Target, a lipocalin-like domain-containing protein from Flavobacteriales: MRNNFILILLSTLLLSCGNDDSSNPNNTVNLVGQWKITQRTIDGNENPLGECEPFSTYTYIENGTYSELHYTADANTECLDNPSIEFNGTWQKNSETSYSFTNSNDETSEFLIEFNSNNSFTKTFSTLSNPNDPIIQTITEKFIRIE

Starting design, a 67-residue minibinder: MLRIRLNPEELKELIDFAKEEGYDELAEMLEKVVEDPNDPDSFDLNVFAPQAYWFIQLFEKFMERKK

The binder's first strand pairs with the target strand running from S84 to N88. Its third helix lies across a sheet bearing target H70, I85, F87, F111 and F125, while its loops reach the target loops around S104 and P131. Nothing here is measured in a lab: both the structures and the effect of each edit are computed. Each mutant is built on, and compared with, the best design so far, called the template.

## Mutant 1: E25Y, L26A, N46D

Together, E25Y, L26A and N46D are predicted to be neutral. Binder positions 25 and 26 lose their contact with target P131, while D46 keeps a hydrogen bond to target S104 and only rests against N105. The second helix's hold on P131 seems dispensable, and the starting design remains the template.

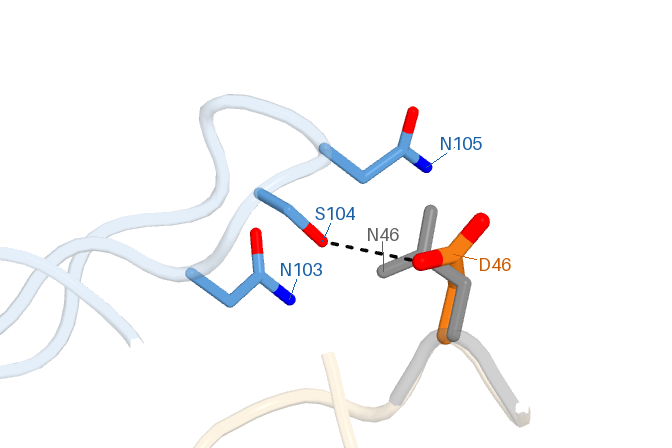
N46D beside target N103, S104 and N105, with the old side chain gray, the new one orange and target residues blue. The close-ups each come from a single predicted structure, whose polar contacts are dashed; some don't hold up in repeat predictions, and the text doesn't count them.

## Mutant 2: L2M, E25I

With L2M and E25I, predicted affinity rises. Each new side chain keeps its predecessor's partners: target I85 and F87 for M2, and P131 for I25. Binder M1 also reaches target S104. Flexible methionine may fit the hydrophobic patch better, or isoleucine may suit a proline ring better than glutamate does. Both edits enter the template.

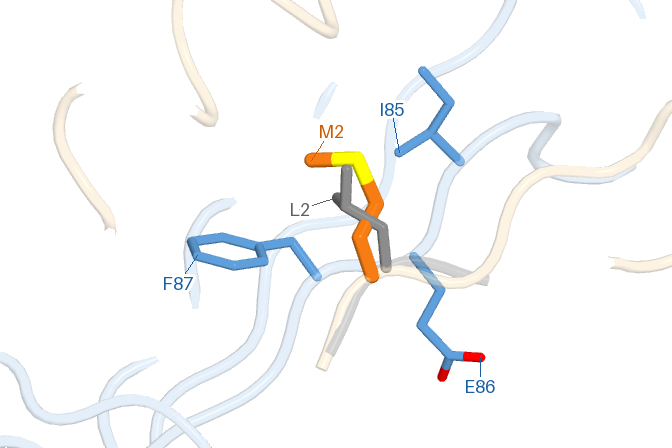
L2M beside target I85, E86 and F87.

## Mutant 3: R3S, I56L

R3S and I56L bring a large predicted loss. Binder S3 still pairs with target E86 through its backbone, and L56 still meets target H70 and I85, so the contacts offer little explanation. Leucine's different branching may fit poorly, or serine may make the binder's strand less stable.

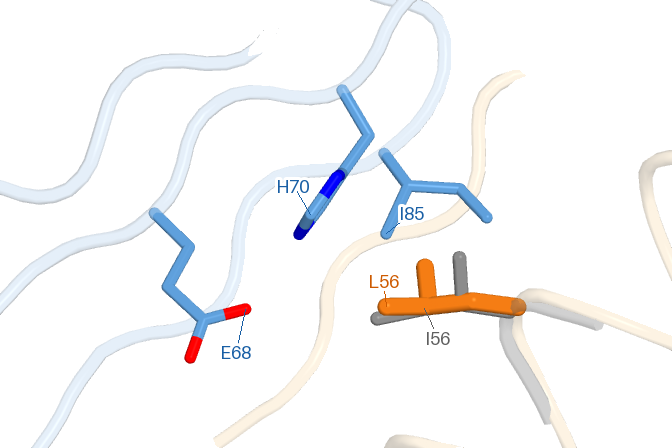
I56L near target E68, H70 and I85.

## Mutant 4: M63F, K67Y

The pair M63F and K67Y is predicted to be deleterious. Late in the binder's third helix, F63 sets a rigid ring against target T72, where a flexible methionine lay. Y67 trades a salt bridge with target E51 for contact with A75. The aromatic bulk may suit this edge poorly, though neither edit is tested alone.

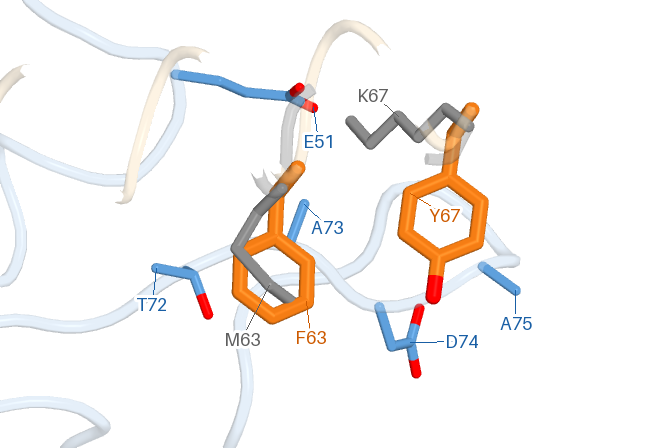
K67Y and M63F near target E51, T72 and A75.

## Mutant 5: D24W, Q51F

Predicted affinity falls sharply with D24W and Q51F. Binder D24 hydrogen-bonds to target N132, which tryptophan merely grazes. F51 brushes target L128, where glutamine had no steady partner. A likely cost is that a polar contact is given up while both hydrophobic rings find little to cover.

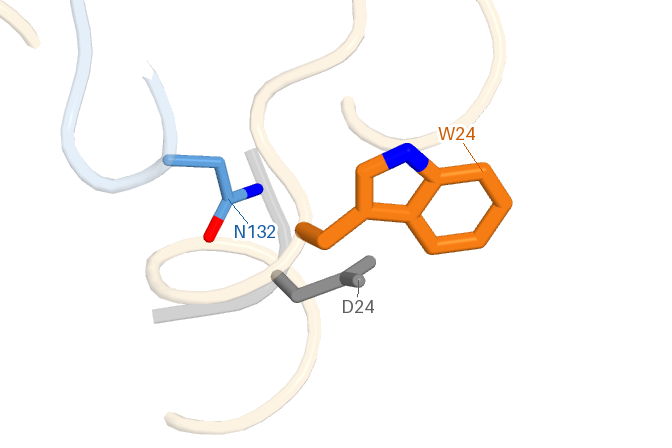
D24W beside target N132.

## Mutant 6: I4L, V47P

I4L and V47P give a predicted loss. Binder L4 reaches target I85, and P47 exchanges a backbone hydrogen bond to target N103 for contact with F87 and F101. The surrounding binder loop changes partners too: D44 engages target N103 and S104, while N46 and F48 let go of target N105 and E107. Added hydrophobic contact does not guarantee a better prediction.

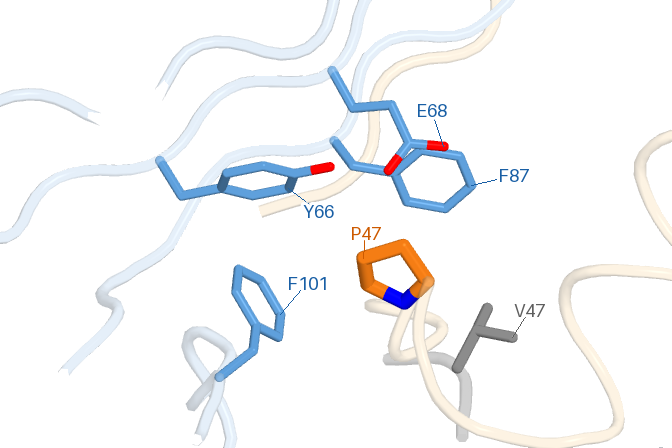
V47P near target F87 and F101, with the old binder laid onto the new pose.

## Mutant 7: M1Q, P50E

M1Q and P50E leave predicted affinity about level. Binder Q1 keeps the backbone pairing with target N88 but loses S104. E50 hydrogen-bonds to target S109 and extends over F125 and T127. Position 50 appears to have room for a long side chain, but the template stays as it is.

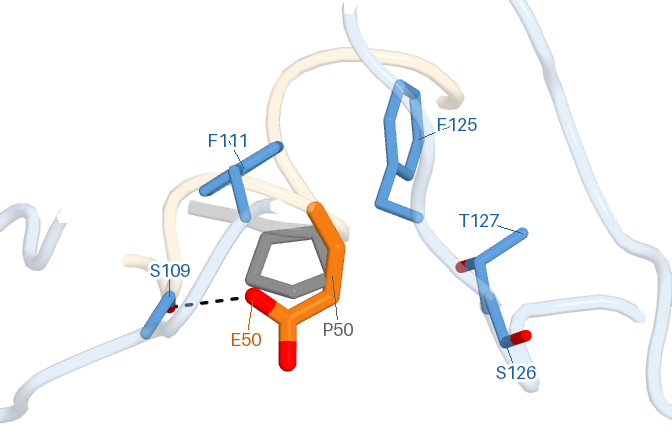
P50E among target S109, F125 and T127.

## Mutant 8: Q51G, M63E, K67R

Combining Q51G, M63E and K67R is predicted to be strongly deleterious. Their direct contacts do not show why: binder position 51 still has no steady partner, E63 still meets target T72, and R67 retains the salt bridge to target E51. Glycine may destabilize the helix, or a charge at position 63 may be unwelcome.

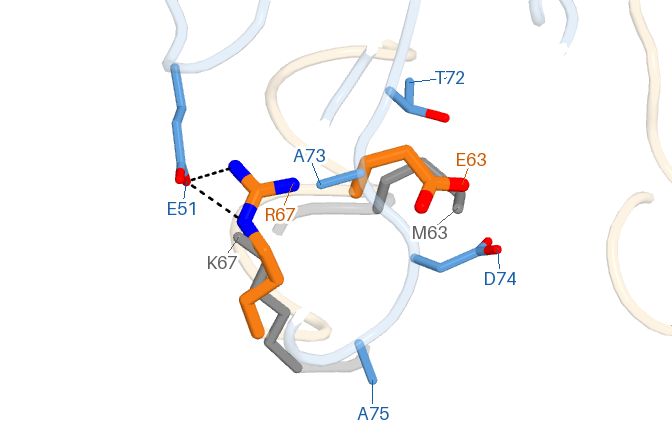
K67R and M63E near target E51, T72 and A73.

## Mutant 9: M2Q, F48V, Q57N

M2Q, F48V and Q57N produce a large predicted loss. The binder can no longer be placed with confidence, so its new contacts cannot be read. In the template, M2 covers target I85 and F87, F48 lies on target E107 and S109, and Q57 skims target R40 and E53. A polar amide on the hydrophobic patch is one plausible cause.

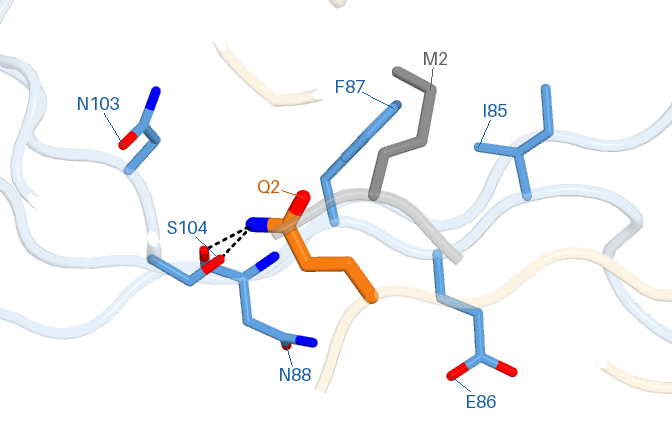
M2Q near target I85, E86 and F87.

## Mutant 10: N46D, V47P, F48A

The loop edits N46D, V47P and F48A are predicted to be beneficial. Where binder N46 only leaned on target N105, D46 hydrogen-bonds to the backbone of target S104 and N105. The backbones of D46 and P47 both bond to target N103, while A48 gives up most of the phenylalanine's contact.

N46D appeared earlier in a neutral mutant and V47P in a deleterious one, so context seems to matter. Perhaps removing the ring lets a proline-stiffened loop present its carboxylate to the target's backbone amides. All three edits are carried forward.

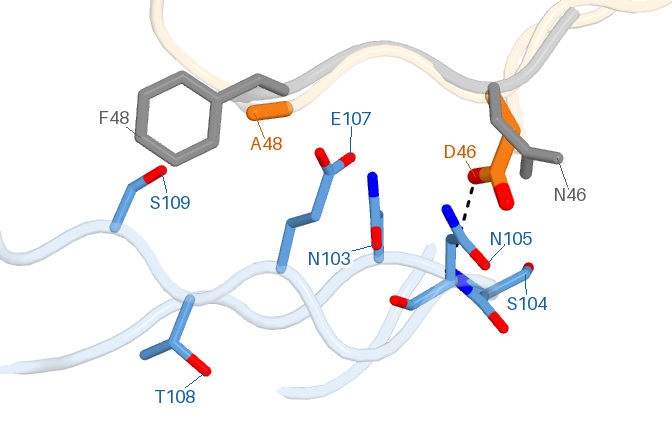
N46D and F48A near target N103, S104, N105, E107 and S109.

## Mutant 11: G22A, D46E, Y53F

G22A, D46E and Y53F make little predicted difference. The backbone hydrogen bond of binder position 22 moves from target N132 to N130, and E46 still engages target N103 through N105. F53 keeps the tyrosine's contacts with target R40, F125 and I139, suggesting that the hydroxyl adds little.

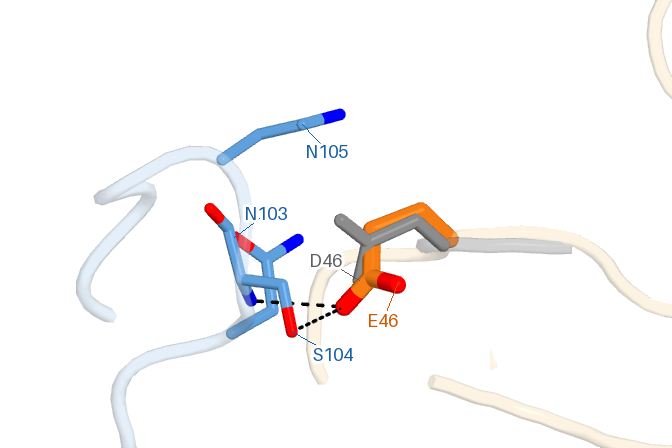
D46E beside target N103, S104 and N105.

## Mutant 12: P50K, F59V

P50K and F59V yield a predicted gain. Binder P50 touched only target S109, whereas K50 also stretches over F111 and F125, and the backbones of binder A49 and K50 now hydrogen-bond to S109. Lysine offers a backbone NH that proline lacks and a hydrocarbon stem that can lie on aromatic rings, which may explain the result. The smaller V59 keeps target I85 but releases T72 and S84. Both edits join the template.

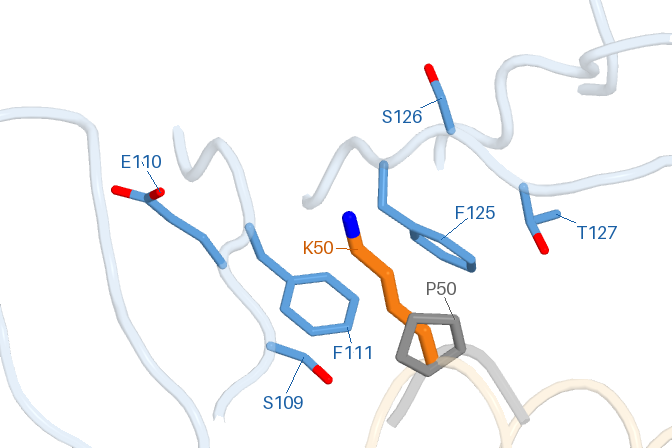
P50K among target S109, F111 and F125.

## Mutant 13: M1S, I56V

Predicted affinity holds steady with M1S and I56V. Binder S1 preserves the backbone pairing with target N88, and V56 still sits against target H70 and I85. Valine shares isoleucine's beta branching, which may be why this mutant fares better than the one carrying leucine.

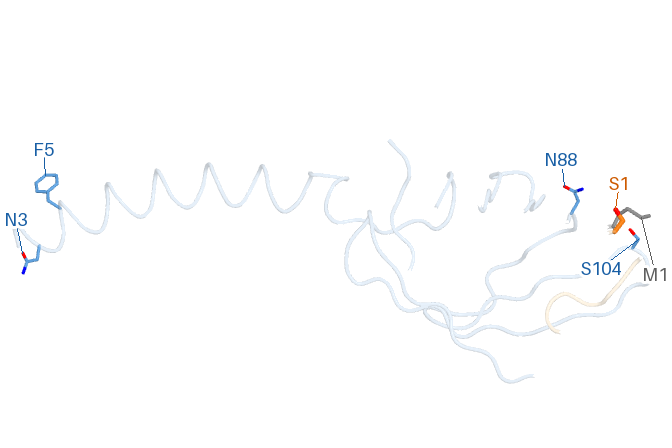
M1S near target N88 and S104.

## Mutant 14: F17Y, A49P, F55Y

F17Y, A49P and F55Y are predicted to be neutral as a set. Neither tyrosine has a steady target partner. Binder P49 spreads onto target F101, T102 and N103, but loses F87 and the backbone hydrogen bond to S109. These changes may cancel.

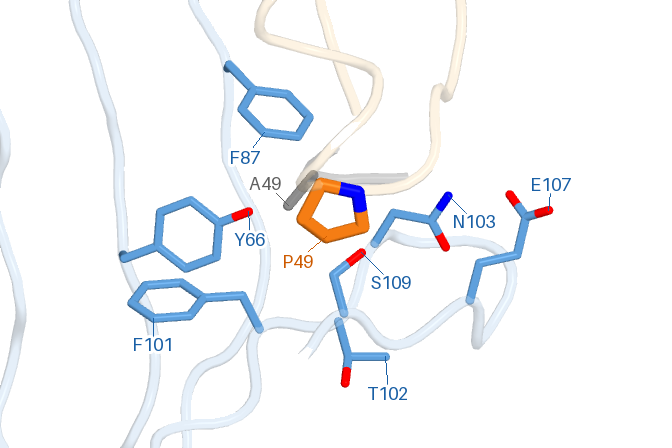
A49P near target F87, F101, N103 and S109.

## Mutant 15: M1S, K67R

M1S with K67R brings neither a predicted gain nor a loss. Binder S1 again pairs with target N88. R67 drops the salt bridge to target E51 and only skims A75, which suggests that this terminal charge pair contributes little.

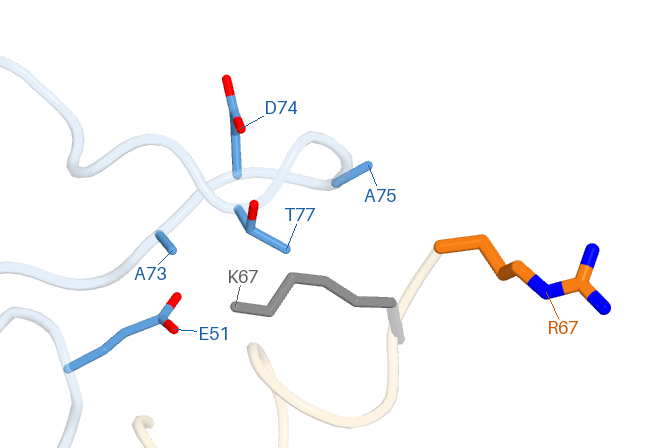
K67R near target E51 and A75.

## Mutant 16: K50L, I56E

With K50L and I56E, predicted affinity falls steeply. The binder shifts on the target: L50 keeps its backbone bond to target S109 but loses F111 and F125, and E56 leaves target H70 and I85. Binder W54 also stops resting on target T127. The cost of burying a carboxylate against I85 is a likely cause, although K50L may contribute.

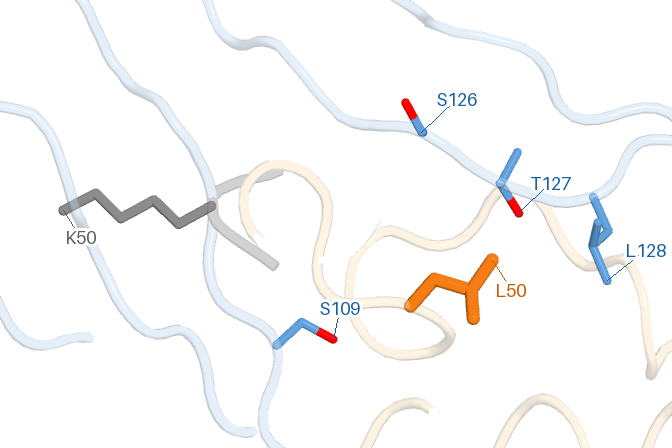
K50L near target S109, S126 and T127, with the old binder laid onto the new pose.

## Mutant 17: M1V, I25Y

The predicted effect of M1V and I25Y is neutral. Binder V1 maintains the pairing with target N88. Y25 covers target N130 and P131, where isoleucine only grazed the proline, but binder Y23 loses those same partners. One tyrosine appears simply to replace the other.

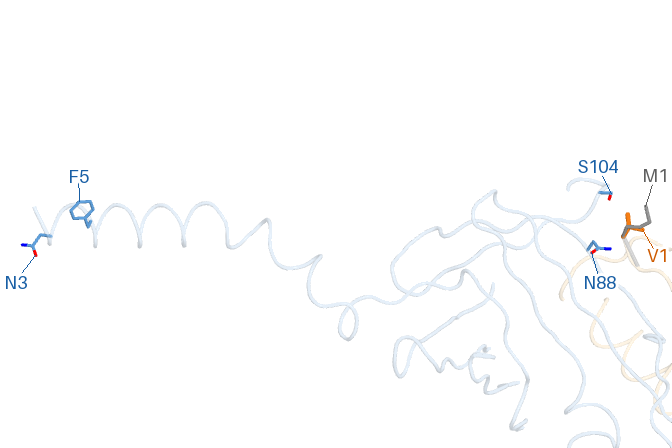
M1V near target N88 and S104.

## Mutant 18: A49P, K67R

A49P and K67R leave predicted affinity essentially unchanged. Binder P49 again swaps target F87 and the S109 hydrogen bond for contact around F101 and T102, while R67 loses the bridge to target E51. Pairing these previously tolerated edits reveals no added benefit.

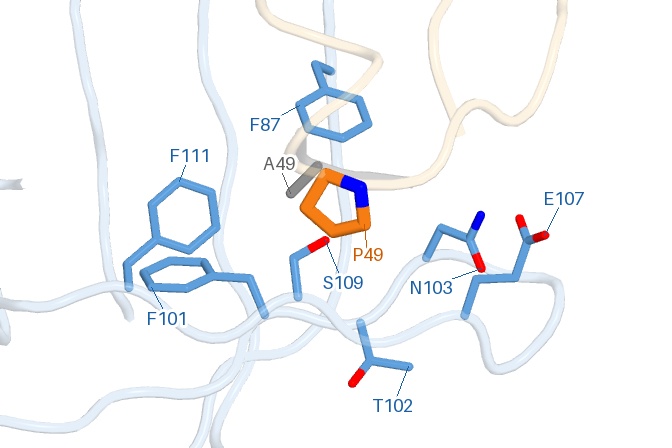
A49P among target F101, T102, S109 and F111.

## Mutant 19: Y53L, K67R

Y53L and K67R are predicted to be neutral. Binder L53 retains target R40 and I139 but no longer reaches F125, R67 gives up target E51, and binder W54 loses its hydrogen bond to target T127. Position 53 apparently does not need an aromatic ring.

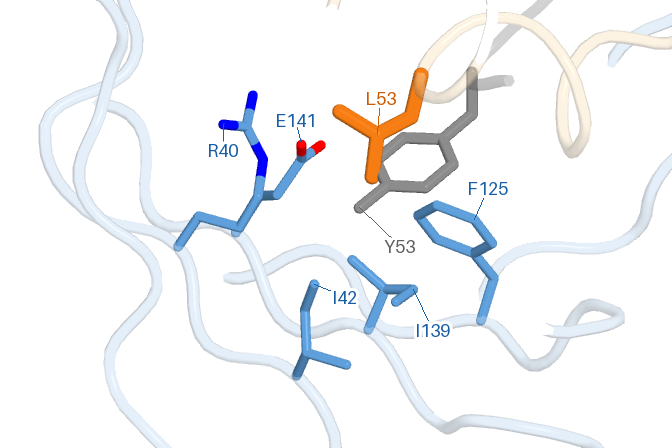
Y53L near target R40, F125 and I139.

## The final design

The best design is mutant 12, which carries L2M, E25I, N46D, V47P, F48A, P50K and F59V. It shows a large predicted gain over the start, and its interface is modelled with confidence.

Final sequence: MMRIRLNPEELKELIDFAKEEGYDILAEMLEKVVEDPNDPDSFDLDPAAKQAYWFIQLVEKFMERKK

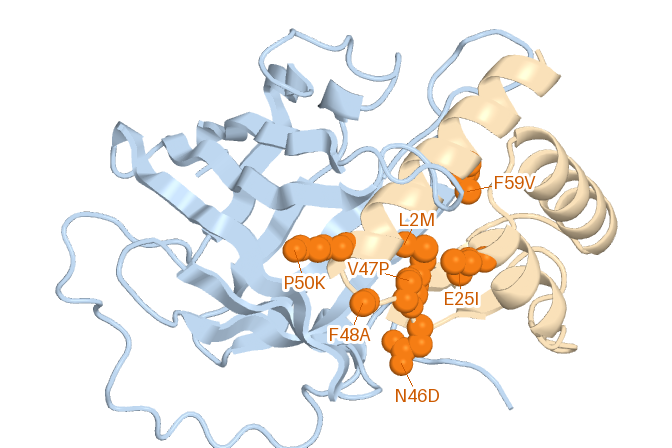
The final complex, with the target pale blue, the binder pale orange and side chains that differ from the start as orange spheres.

## What this target wants

Every mutant combines edits, so preferences at single positions are inferences. The predictions favor a binder strand whose positions 1, 3 and 5 pair through the backbone with target N88, E86 and S84. Position 1 accepts varied side chains. The neighboring patch of target I85 and F87 is best covered by nonpolar residues: methionine at binder position 2, alanine at 52, beta-branched isoleucine or valine at 56, and valine at 59.

In the binder loop, the favored combination is an acid at 46, proline at 47 and alanine at 48, engaging target N103 through N105. In the third helix, the predictions favor lysine at 50, reaching target F111 and F125, and accept tyrosine, phenylalanine or leucine at 53. Binder W54 and M63 complete this face against target T127 and T72, while the salt bridge from K67 appears optional.

Predicted losses accompany polar residues at binder positions 2 and 56, leucine at 56 with serine at 3, glycine or phenylalanine at 51, tryptophan at 24, and both replacements of M63. The predictions favor avoiding these, keeping the hydrophobic patch covered and the backbone hydrogen bonds around it in place.